The surface this binder covers is a patchwork. Along its strands lie M34, K36, S49, G73, L119, P120 and Y122, a mix of greasy, polar and charged positions. Around them, loops contribute Q27, D28, Y30, P31, Y32, P33, F50, E51, N72, G124 and S125. A binder here has to satisfy exposed aromatic rings and prolines, and also deal with an acidic D28, an acidic E51 and a basic K36. All of these residues belong to the target, a carboxypeptidase-like regulatory domain-containing protein from Flavobacteriaceae; the chain used may be one domain of it.

Target sequence: MTKTVFLLLLIVFPFYGWGQIQGTFVQDGYPYPMVKVYFEGISGKASSSFEGNFQLKIPQDSIPNHLIINYNGITLTVTDCPLENGETLDFGTFILPKFKQLTIEEYHALKRKNRKQCLPLYQGSNIVGYQLKNELEASKLQLYCDENKGVSNFIFDKKRNAFTTSWENFIHCN

The binder is a 75-residue helical minibinder.

Starting design: MTEDEKVKKFLEDLEEALERAESSPDKAERLAELRRALDEVREYLDENPGASPAVFRFFSALLIELEFAEAEAKQ

Backbone model:
């Protein structure tokens, strides 16, 4: 089999399968549920389970580009995802960035418009604090991935109103 | 069934109900299922103050989903 024949066979192979991506979301050592995952411009969304797991399948012949991860009003964008038909990508465990958190006292000191940008934090039926929906703990997001000994940097893209990184940076932490 | 298995089944049943509601074109059905799920998780948390952080996060996610669904229904 020549290299040319091998490339032709690879093209035919993916033609019969849906591409899919899977992984697990955690924060503070616990699973993170209801994280929405989808490719920009492609139908179909996945939601993480109470165990933090998700599986996203996309239609055949879709051309994925930007992977969107949306949780609690924050949008993370991963560019240049190399998913192809019939391929399964598993990014393993991804530690979700924490939102900037406020005490109840700090929340009440905010102006009304800024209070609308907060999500209550519950312990049982009691509100114990708040977090900002669209502001992370740090102005420049750095992720430490113990398994890979790397740092994934999400850069805030004002035009998209989203934190953005490349697939290569993203998986380096998994 | 152990307590951990009961909690897992409870959350799995809620997830299945929400997935069914999300697939429905009926926005009123989706709102009703979100409200029911929120009430059930709230009741669970009231009875189980030592619940796993995953349950609290599930509750928080339901609050946000309901907020968006209510806003959409007003349009």
């Amino acid at each position: 089999m020549t290299k040319t024949v091998f490339l032709l066979l690879l093209i035919v192979f993916p033609f019969y399968g849906w591409g899919q991506i899977q992984g697990t979301f955690v924060q503070d050592g616990y699973p993170y549920p209801m994280v929405k995952v989808y490719f920009e411009g492609i139908s179909g969304k996945a939601s993480s389970s109470f165990e933090g797991n998700f599986q996203l399948k996309i239609p055949q012949d879709s051309i994925p580009n930007h992977l969107i991860i949306n949780y609690n009003g924050i949008t993370l964008t991963v560019t240049d995802c190399p998913l192809e038909n019939g391929e399964t990508l598993d990014f393993g465990t991804f530690i979700l960035p924490k939102f900037k958190q406020l005490t109840i006292e700090e929340y009440h000191a905010l102006k009304r418009k800024n209070r609308k940008q907060c999500l209550p934090l519950y312990q049982g039926s009691n509100i114990v604090g708040y977090q900002l929906k669209n502001e992370l703990e740090a102005s420049k997001l750095q992720l430490y991935c113990d398994e890979n000994k790397g740092v994934s940097n999400f850069i805030f893209d004002k035009k998209r109103n989203a934190f953005t990184t490349s697939w290569e940076n993203f998986i380096h932490c998994n | 069934m152990t307590e951990d298995e009961k909690v897992k089944k409870f959350l799995e049943d809620l997830e299945e109900a929400l997935e069914r509601a999300e697939s429905s074109p009926d926005k009123a059905e989706r709102l009703a299922e979100l409200r029911r799920a929120l009430d059930e998780v709230r009741e669970y948390l009231d009875e189980n103050p030592g619940a796993s952080p995953a349950v609290f996060r599930f509750f928080s996610a339901l609050l946000i989903e309901l907020e968006f669904a209510e806003a959409e229904a007003k349009q």

All structures and changes in binding described here come from computer prediction; none has been tested in the lab.

In the starting model, helix 1 of the binder approaches the target's F50 and its neighbours. K8 rests against F50 and forms a salt bridge with E51, L11 also touches F50, and E15 hydrogen-bonds to the backbone of F50. Helix 3 does the rest. P53 meets Y30, R57 pairs with D28, F58, A61 and L62 sit near M34, L63 touches Y122, I64 touches N72, and E65 pairs with K36. This is the first working design, and each variant below is compared with the working design of its moment.

What happens if S52, in the loop before helix 3, becomes tryptophan and R57, on helix 3, becomes phenylalanine (S52W and R57F)? The predicted effect is strongly negative, and the working design stays as it is. S52 makes only marginal contact with the target's Y30, but R57 is busy: it forms a salt bridge with D28, hydrogen-bonds to the backbone of Q27 and Y30, and lies against Q27, Y32 and P33. The model finds no dependable placement for the variant. Phenylalanine offers an aromatic ring but no charge for D28, which may be part of the problem, though the two changes can't be separated.

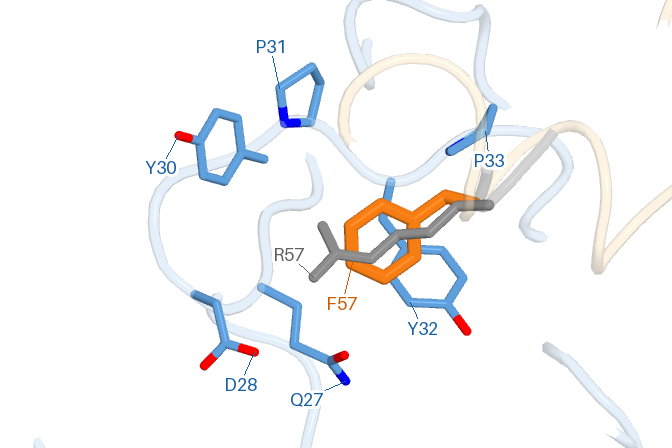
Close-up of R57F laid onto the earlier design's pose, with the old side chain gray, the new one orange and the target's Q27, D28, Y30, P31, Y32 and P33 blue. The close-ups each come from a single predicted structure, whose polar contacts are dashed; the description keeps to bonds found in a majority of the models.

Can the same position carry a negative charge? This variant pairs R57E with E67D, a shortening of an acidic side chain further along helix 3. It is predicted to bind much worse, so nothing is carried forward. E67 has no steady contact with the target in the working design, whereas R57 has its full set around D28. Glutamate would put negative charge near negative charge, a likely source of repulsion. The variant's own contacts can't be read, because its predicted placement is unreliable.

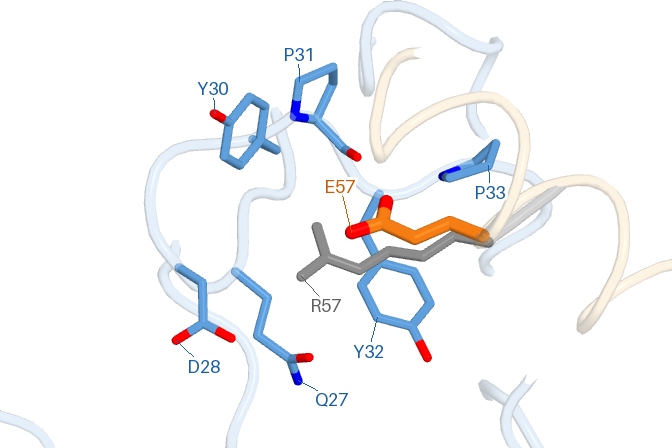
Close-up of R57E laid onto the earlier design's pose, with the target's Q27, D28, Y30, P31, Y32 and P33.

How much does the lysine on helix 1 matter? Here K8A trims it to a methyl group, while E67G removes the side chain at 67. The predicted effect is strongly negative, and the working design is kept. K8 touches the target's F50 and pairs with E51; alanine cannot make that charge pairing. That loss may contribute, but glycine within a helix can also loosen it, and the variant has no trustworthy pose to settle the matter.

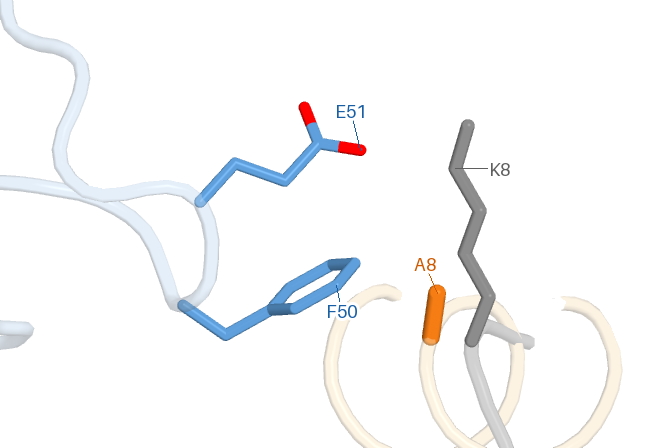
Close-up of K8A laid onto the earlier design's pose, with the target's F50 and E51.

What does E65 contribute from the middle of helix 3? The single change E65G strips its side chain away. The variant is predicted to bind far worse and is set aside. In the working design E65 forms a salt bridge with the target's K36, and glycine has nothing to offer a lysine. Losing the charge pair is a plausible reason, with added helix flexibility as another. No clear arrangement at the interface is predicted for the variant.

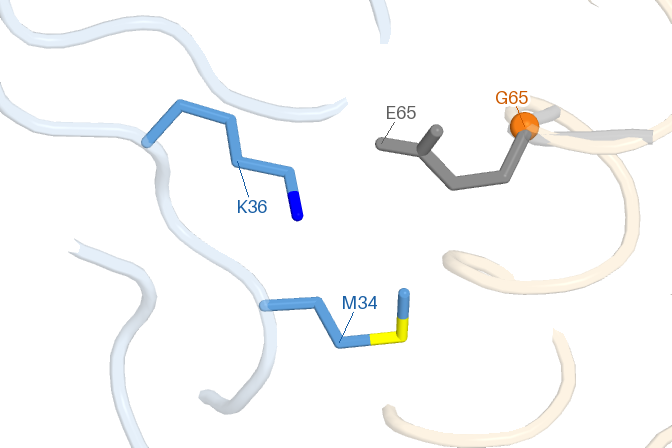
Close-up of E65G laid onto the earlier design's pose, with the target's M34 and K36.

Would a long, charged side chain do at position 62? L62K tests this alone, on helix 3. The answer is a large predicted loss, and leucine stays. L62 rests against the target's M34, a greasy contact. Lysine brings a positive charge to that spot, which probably suits a methionine poorly. The prediction gives no settled contacts for K62.

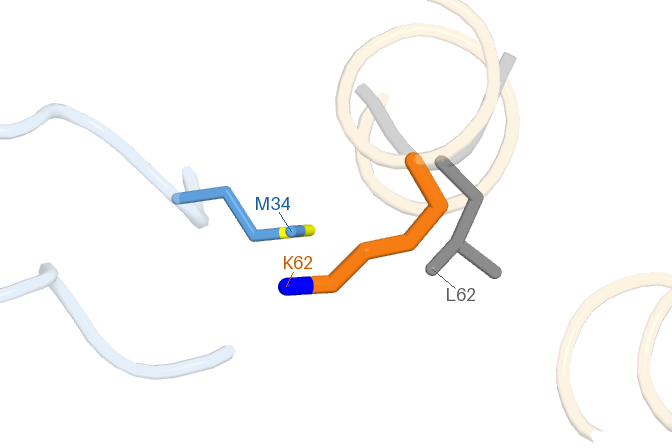
Close-up of L62K laid onto the earlier design's pose, with the target's M34.

Does more bulk at the two ends of the interface help? E12M places a flexible, greasy side chain on helix 1, and P53W puts a large aromatic at the start of helix 3. The predicted effect is essentially neutral, so the working design is unchanged. E12 has no steady contact beforehand, while M12 reaches the target's F50. P53 touches Y30, and W53 still does. The extra contact brings no visible gain, and the contacts don't say why.

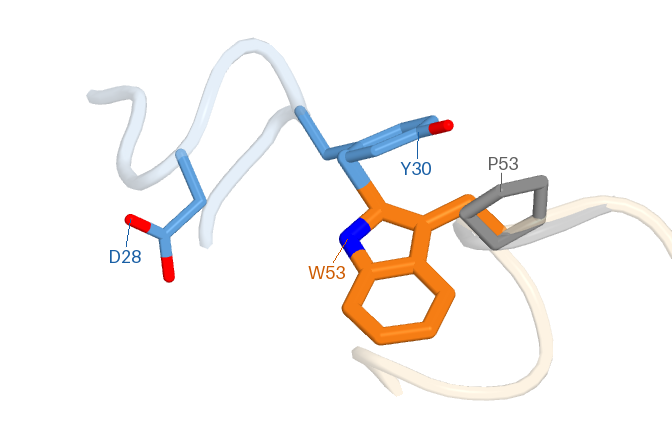
Close-up of P53W, with the old binder laid onto the new pose and the target's D28 and Y30 drawn.

Can K8 be swapped for a shorter polar residue while L62 becomes a different greasy one? The variant combines K8N with L62M. It is predicted to bind much worse, and neither change is kept. K8 had its contact with F50 and its salt bridge with E51; L62 had its contact with M34. Asparagine is polar but uncharged, so it can't replace the salt bridge, which may matter here. Methionine remains hydrophobic, yet its share of the loss can't be judged, since the model gives no firm pose.

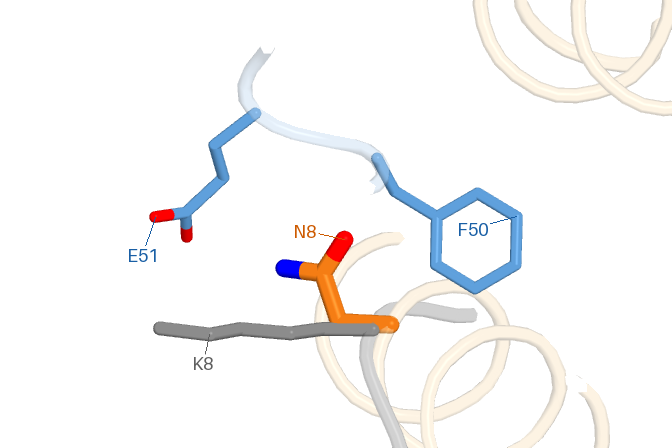
Close-up of K8N, with the target's F50 and E51.

Is the glutamate at position 15 on helix 1 replaceable by something greasy? E15V asks that directly, with no other change. The predicted effect is strongly negative, and glutamate remains in the working design. E15 lies against the target's S49 and hydrogen-bonds to the backbone of F50. Valine's side chain cannot form hydrogen bonds, a likely part of the cost. What it would touch instead is not reliably predicted.

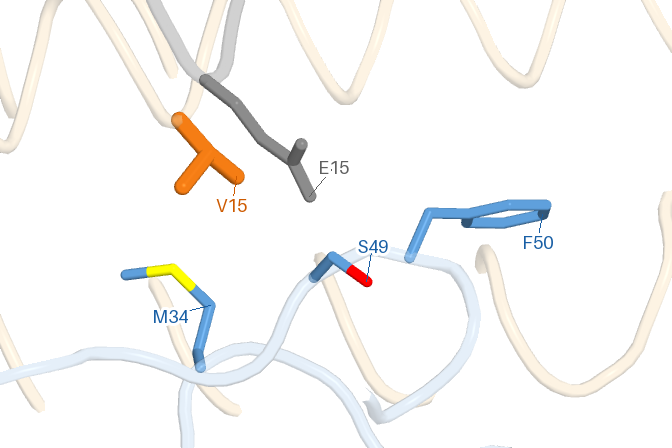
Close-up of E15V, with the target's M34, S49 and F50.

If R57 is replaced by a small polar residue, is that enough? R57S is made alone. The variant is predicted to bind worse, a plain loss, and the working design keeps its arginine. The old side chain reaches the backbone of Q27 and Y30, touches Y32 and P33, and pairs with D28. Serine is much smaller and has no charge, so it probably can't cover the same ground. Its actual contacts remain uncertain.

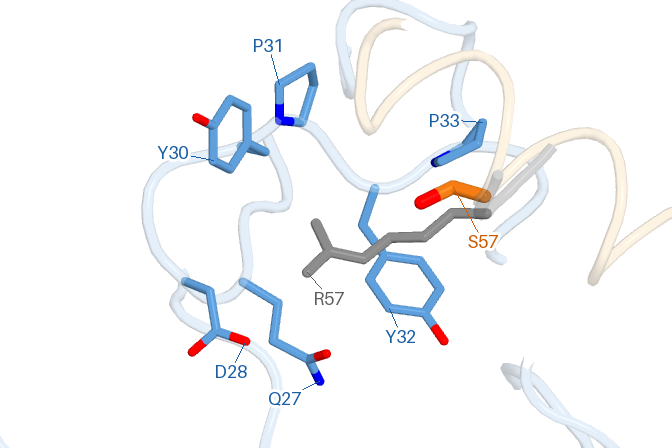
Close-up of R57S laid onto the earlier design's pose, with the target's Q27, D28, Y30, P31, Y32 and P33.

What about I64, further along helix 3? I64S exchanges a greasy side chain for a small polar one. It is predicted to bind worse, and isoleucine stays. I64 touches the target's N72 in the working design. Serine offers less bulk and less hydrophobic surface, which may weaken the contact here. The variant's pose is too uncertain to show what replaces it.

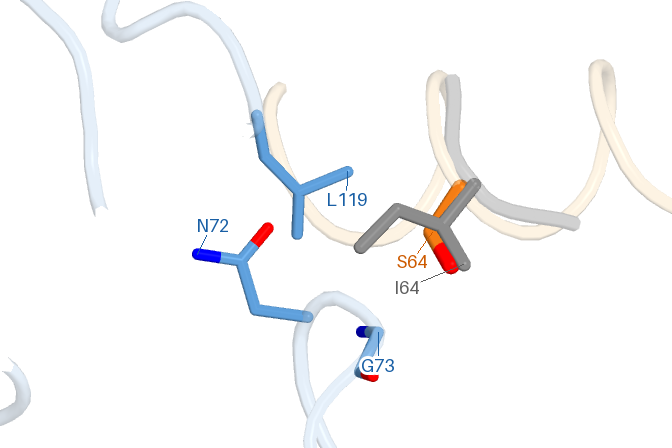
Close-up of I64S, with the target's N72, G73 and L119.

Could an aromatic residue take over from E15? E15Y is another single change on helix 1. The predicted effect is negative, so glutamate is retained. The original side chain combines contact with S49 and a hydrogen bond to the backbone of F50. Tyrosine can hydrogen-bond too, but it is bulkier and lacks the negative charge, so it may not fit the same role. The model doesn't resolve where it would go.

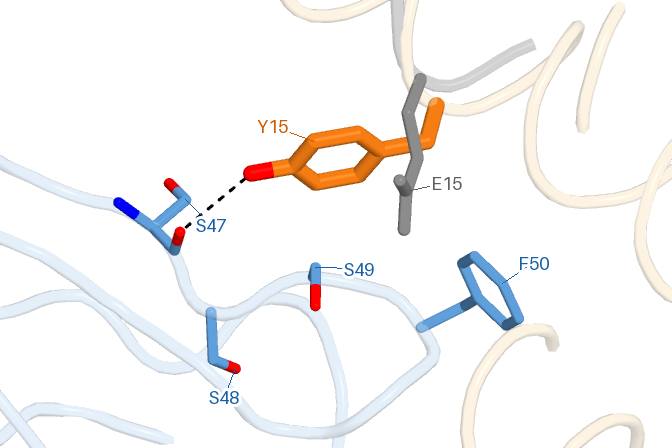
Close-up of E15Y, with the target's S47, S48, S49 and F50.

Do two isoleucines work on the target-facing side of helix 3? This variant joins P53I and F58I. It is predicted to bind about as well as before, and the working design is left alone. I53 still touches Y30. F58 had touched P33 and M34; I58 keeps P33, gives up M34 and meets F50, while the binder's L14 also gains contact with F50. Both new side chains are hydrophobic, which may be why this greasy patch tolerates them.

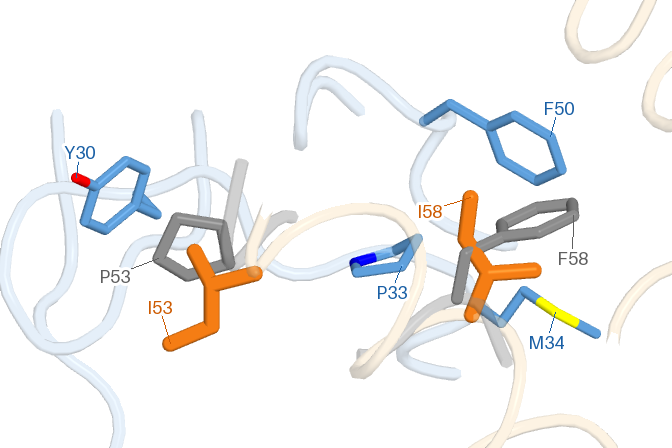
Close-up of F58I and P53I, with the target's Y30, P33, M34 and F50.

What does reshaping neighbouring positions on helix 1 do? L11I swaps one greasy side chain for another of the same size, and E12R reverses a charge. The variant is predicted to bind better, and both changes enter the working design. I11 keeps the contact with the target's F50, R12 has no steady contact, just as E12 had none, and the binder's V7 now touches F50. These small shifts don't clearly explain the gain, nor which change earns it.

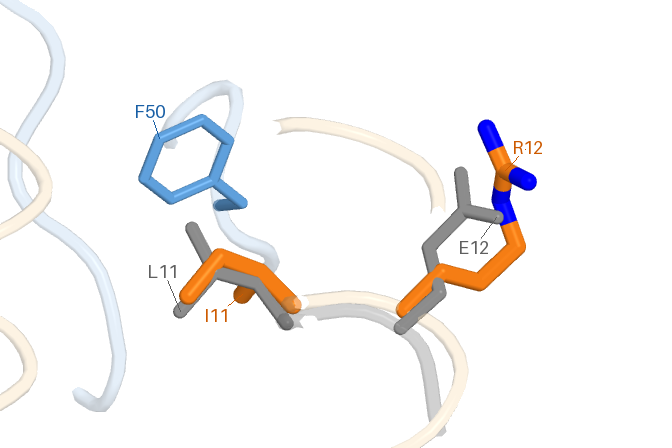
Close-up of L11I and E12R, with the target's F50.

Is there room for a slightly larger side chain at position 61, in the middle of helix 3? A61V is tested alone on the updated working design. The predicted effect is strongly positive, and valine is carried forward. A61 touched only M34; V61 touches Y32, P33 and M34. E15 and F58 also gain contact with F50, while V7 and K8 lose theirs and D46 loses a hydrogen bond to S125. The added hydrophobic surface on V61 probably helps by covering more of the target's greasy patch.

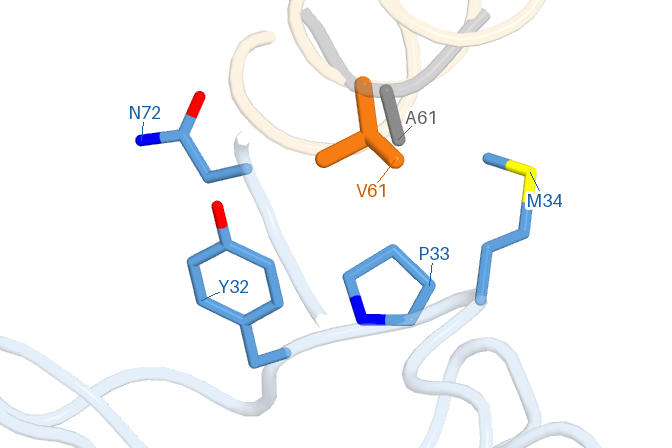
Close-up of A61V, with the target's Y32, P33, M34 and N72.

With E15 now touching F50 as well, can its charge be reversed? The variant carries E15R, along with E67Q on helix 3. It is predicted to bind far worse, and the working design holds. E15 had contacts with S49 and F50 and a hydrogen bond to the F50 backbone; E67 had nothing steady. Arginine is larger and oppositely charged, which may be unwelcome here, but the paired change prevents a firm verdict. No credible pose emerges.

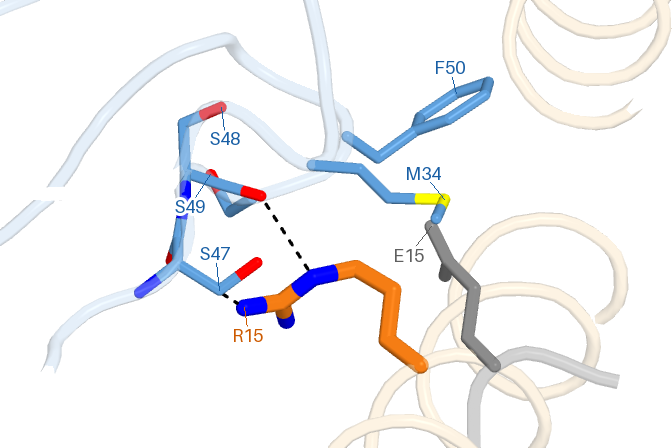
Close-up of E15R, with the target's M34, S47, S48, S49 and F50.

Can the greasy stretch of helix 3 be made more polar? F58D and L62Q change two of its residues together. The result is a large predicted loss, and both originals stay. F58 touches the target's P33, M34 and F50, and L62 touches M34. Aspartate and glutamine bring charge and polarity to a largely hydrophobic area, a probable mismatch. Neither can be blamed alone, and their new contacts can't be placed with confidence.

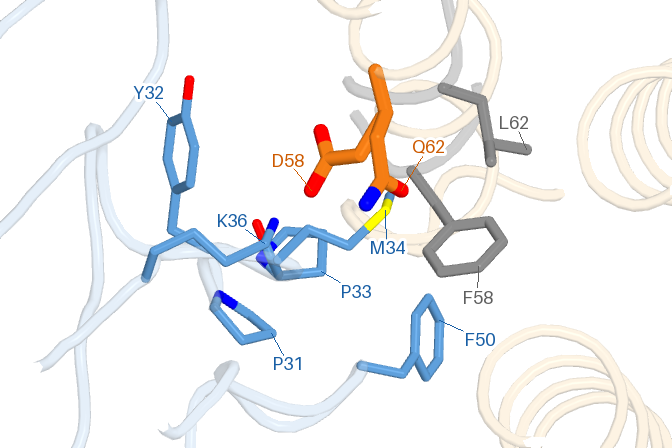
Close-up of F58D and L62Q laid onto the earlier design's pose, with the target's P31, Y32, P33, M34, K36 and F50.

What if polarity and greasiness are rearranged towards the far end of helix 3? L63Q introduces an amide, and E67L replaces an acid with a hydrophobic side chain. The variant is predicted to bind better, and it becomes the working design. L63 touched Y122; Q63 still does, and also hydrogen-bonds to the backbone of G124. E67 had no steady contact, whereas L67 touches P120. Elsewhere, I64 gains P120 and Y122, and R42 on helix 2 gains a hydrogen bond to S125. Both new side chains find suitable partners, so either or both may contribute.

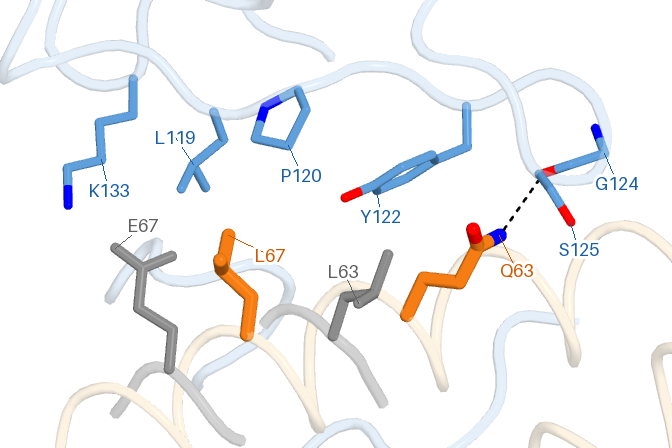
Close-up of L63Q and E67L, with the target's L119, P120, Y122, G124, S125 and K133.

Finally, can histidine stand in for R57? R57H is made alone. It is predicted to bind much worse, so arginine stays. Histidine touches Y30 and Y32 and keeps a hydrogen bond to the backbone of P31. It loses the salt bridge with D28, the hydrogen bonds to the backbone of Q27 and Y30, and contact with Q27 and P33. Elsewhere, R42 loses S125, F59 loses G124 and I64 loses P120. Histidine is shorter and usually only weakly charged, which may explain why it falls short.

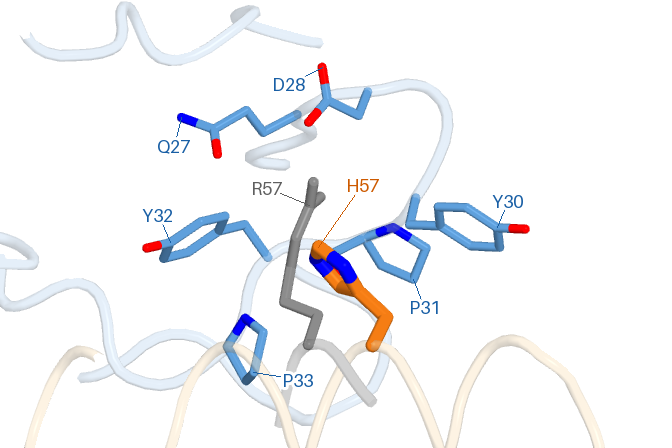
Close-up of R57H, with the target's Q27, D28, Y30, P31, Y32 and P33.

The best design overall is therefore the one carrying L11I, E12R, A61V, L63Q and E67L. It is predicted to bind far better than the starting design, with a confidently modelled interface.

Final design: MTEDEKVKKFIRDLEEALERAESSPDKAERLAELRRALDEVREYLDENPGASPAVFRFFSVLQIELLFAEAEAKQ

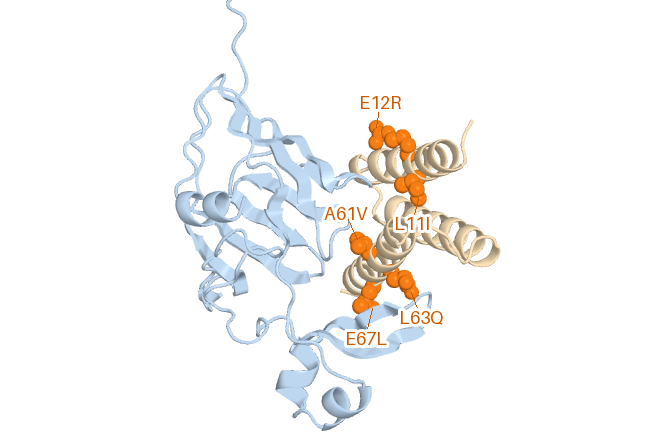
The whole final complex, with the target pale blue, the binder pale orange and the side chains that differ from the start shown as orange spheres.

What does this target want from a binder? The predictions favor a helix 3 that carries most of the interface, anchored by arginine at 57. Phenylalanine, glutamate, serine and histidine all do worse there, two of them alongside other changes. A long, positively charged side chain seems best suited to D28 and the surrounding loop backbone.

Next to it, the target's Y32, P33 and M34 favor hydrophobic contact. Valine at 61 is the clearest gain, since it was tested alone. Leucine at 62 is preferred over lysine; the methionine and glutamine variants also fail, but in company. Position 58 accepts phenylalanine or, together with a change at 53, isoleucine, while aspartate appears only in a failing pair. Position 53 looks tolerant, as proline, tryptophan and isoleucine all keep contact with Y30.

Towards P120 and Y122, the predictions favor isoleucine over serine at 64, and the pairing of glutamine at 63 with leucine at 67, though the credit for that pair is shared. Glutamate at 65 is worth keeping opposite K36, at least in preference to glycine.

On helix 1, glutamate at 15 is the choice to protect: valine and tyrosine each do worse alone, and arginine does worse alongside another change. Isoleucine at 11 with arginine at 12 is favored as a pair, for reasons that stay unclear. Lysine at 8 is less certain, because both of its replacements came with other changes and it is absent from the final design's main contacts.

Above all, avoid taking positive charge away from D28, placing charge against M34, or trading away the glutamate beside F50.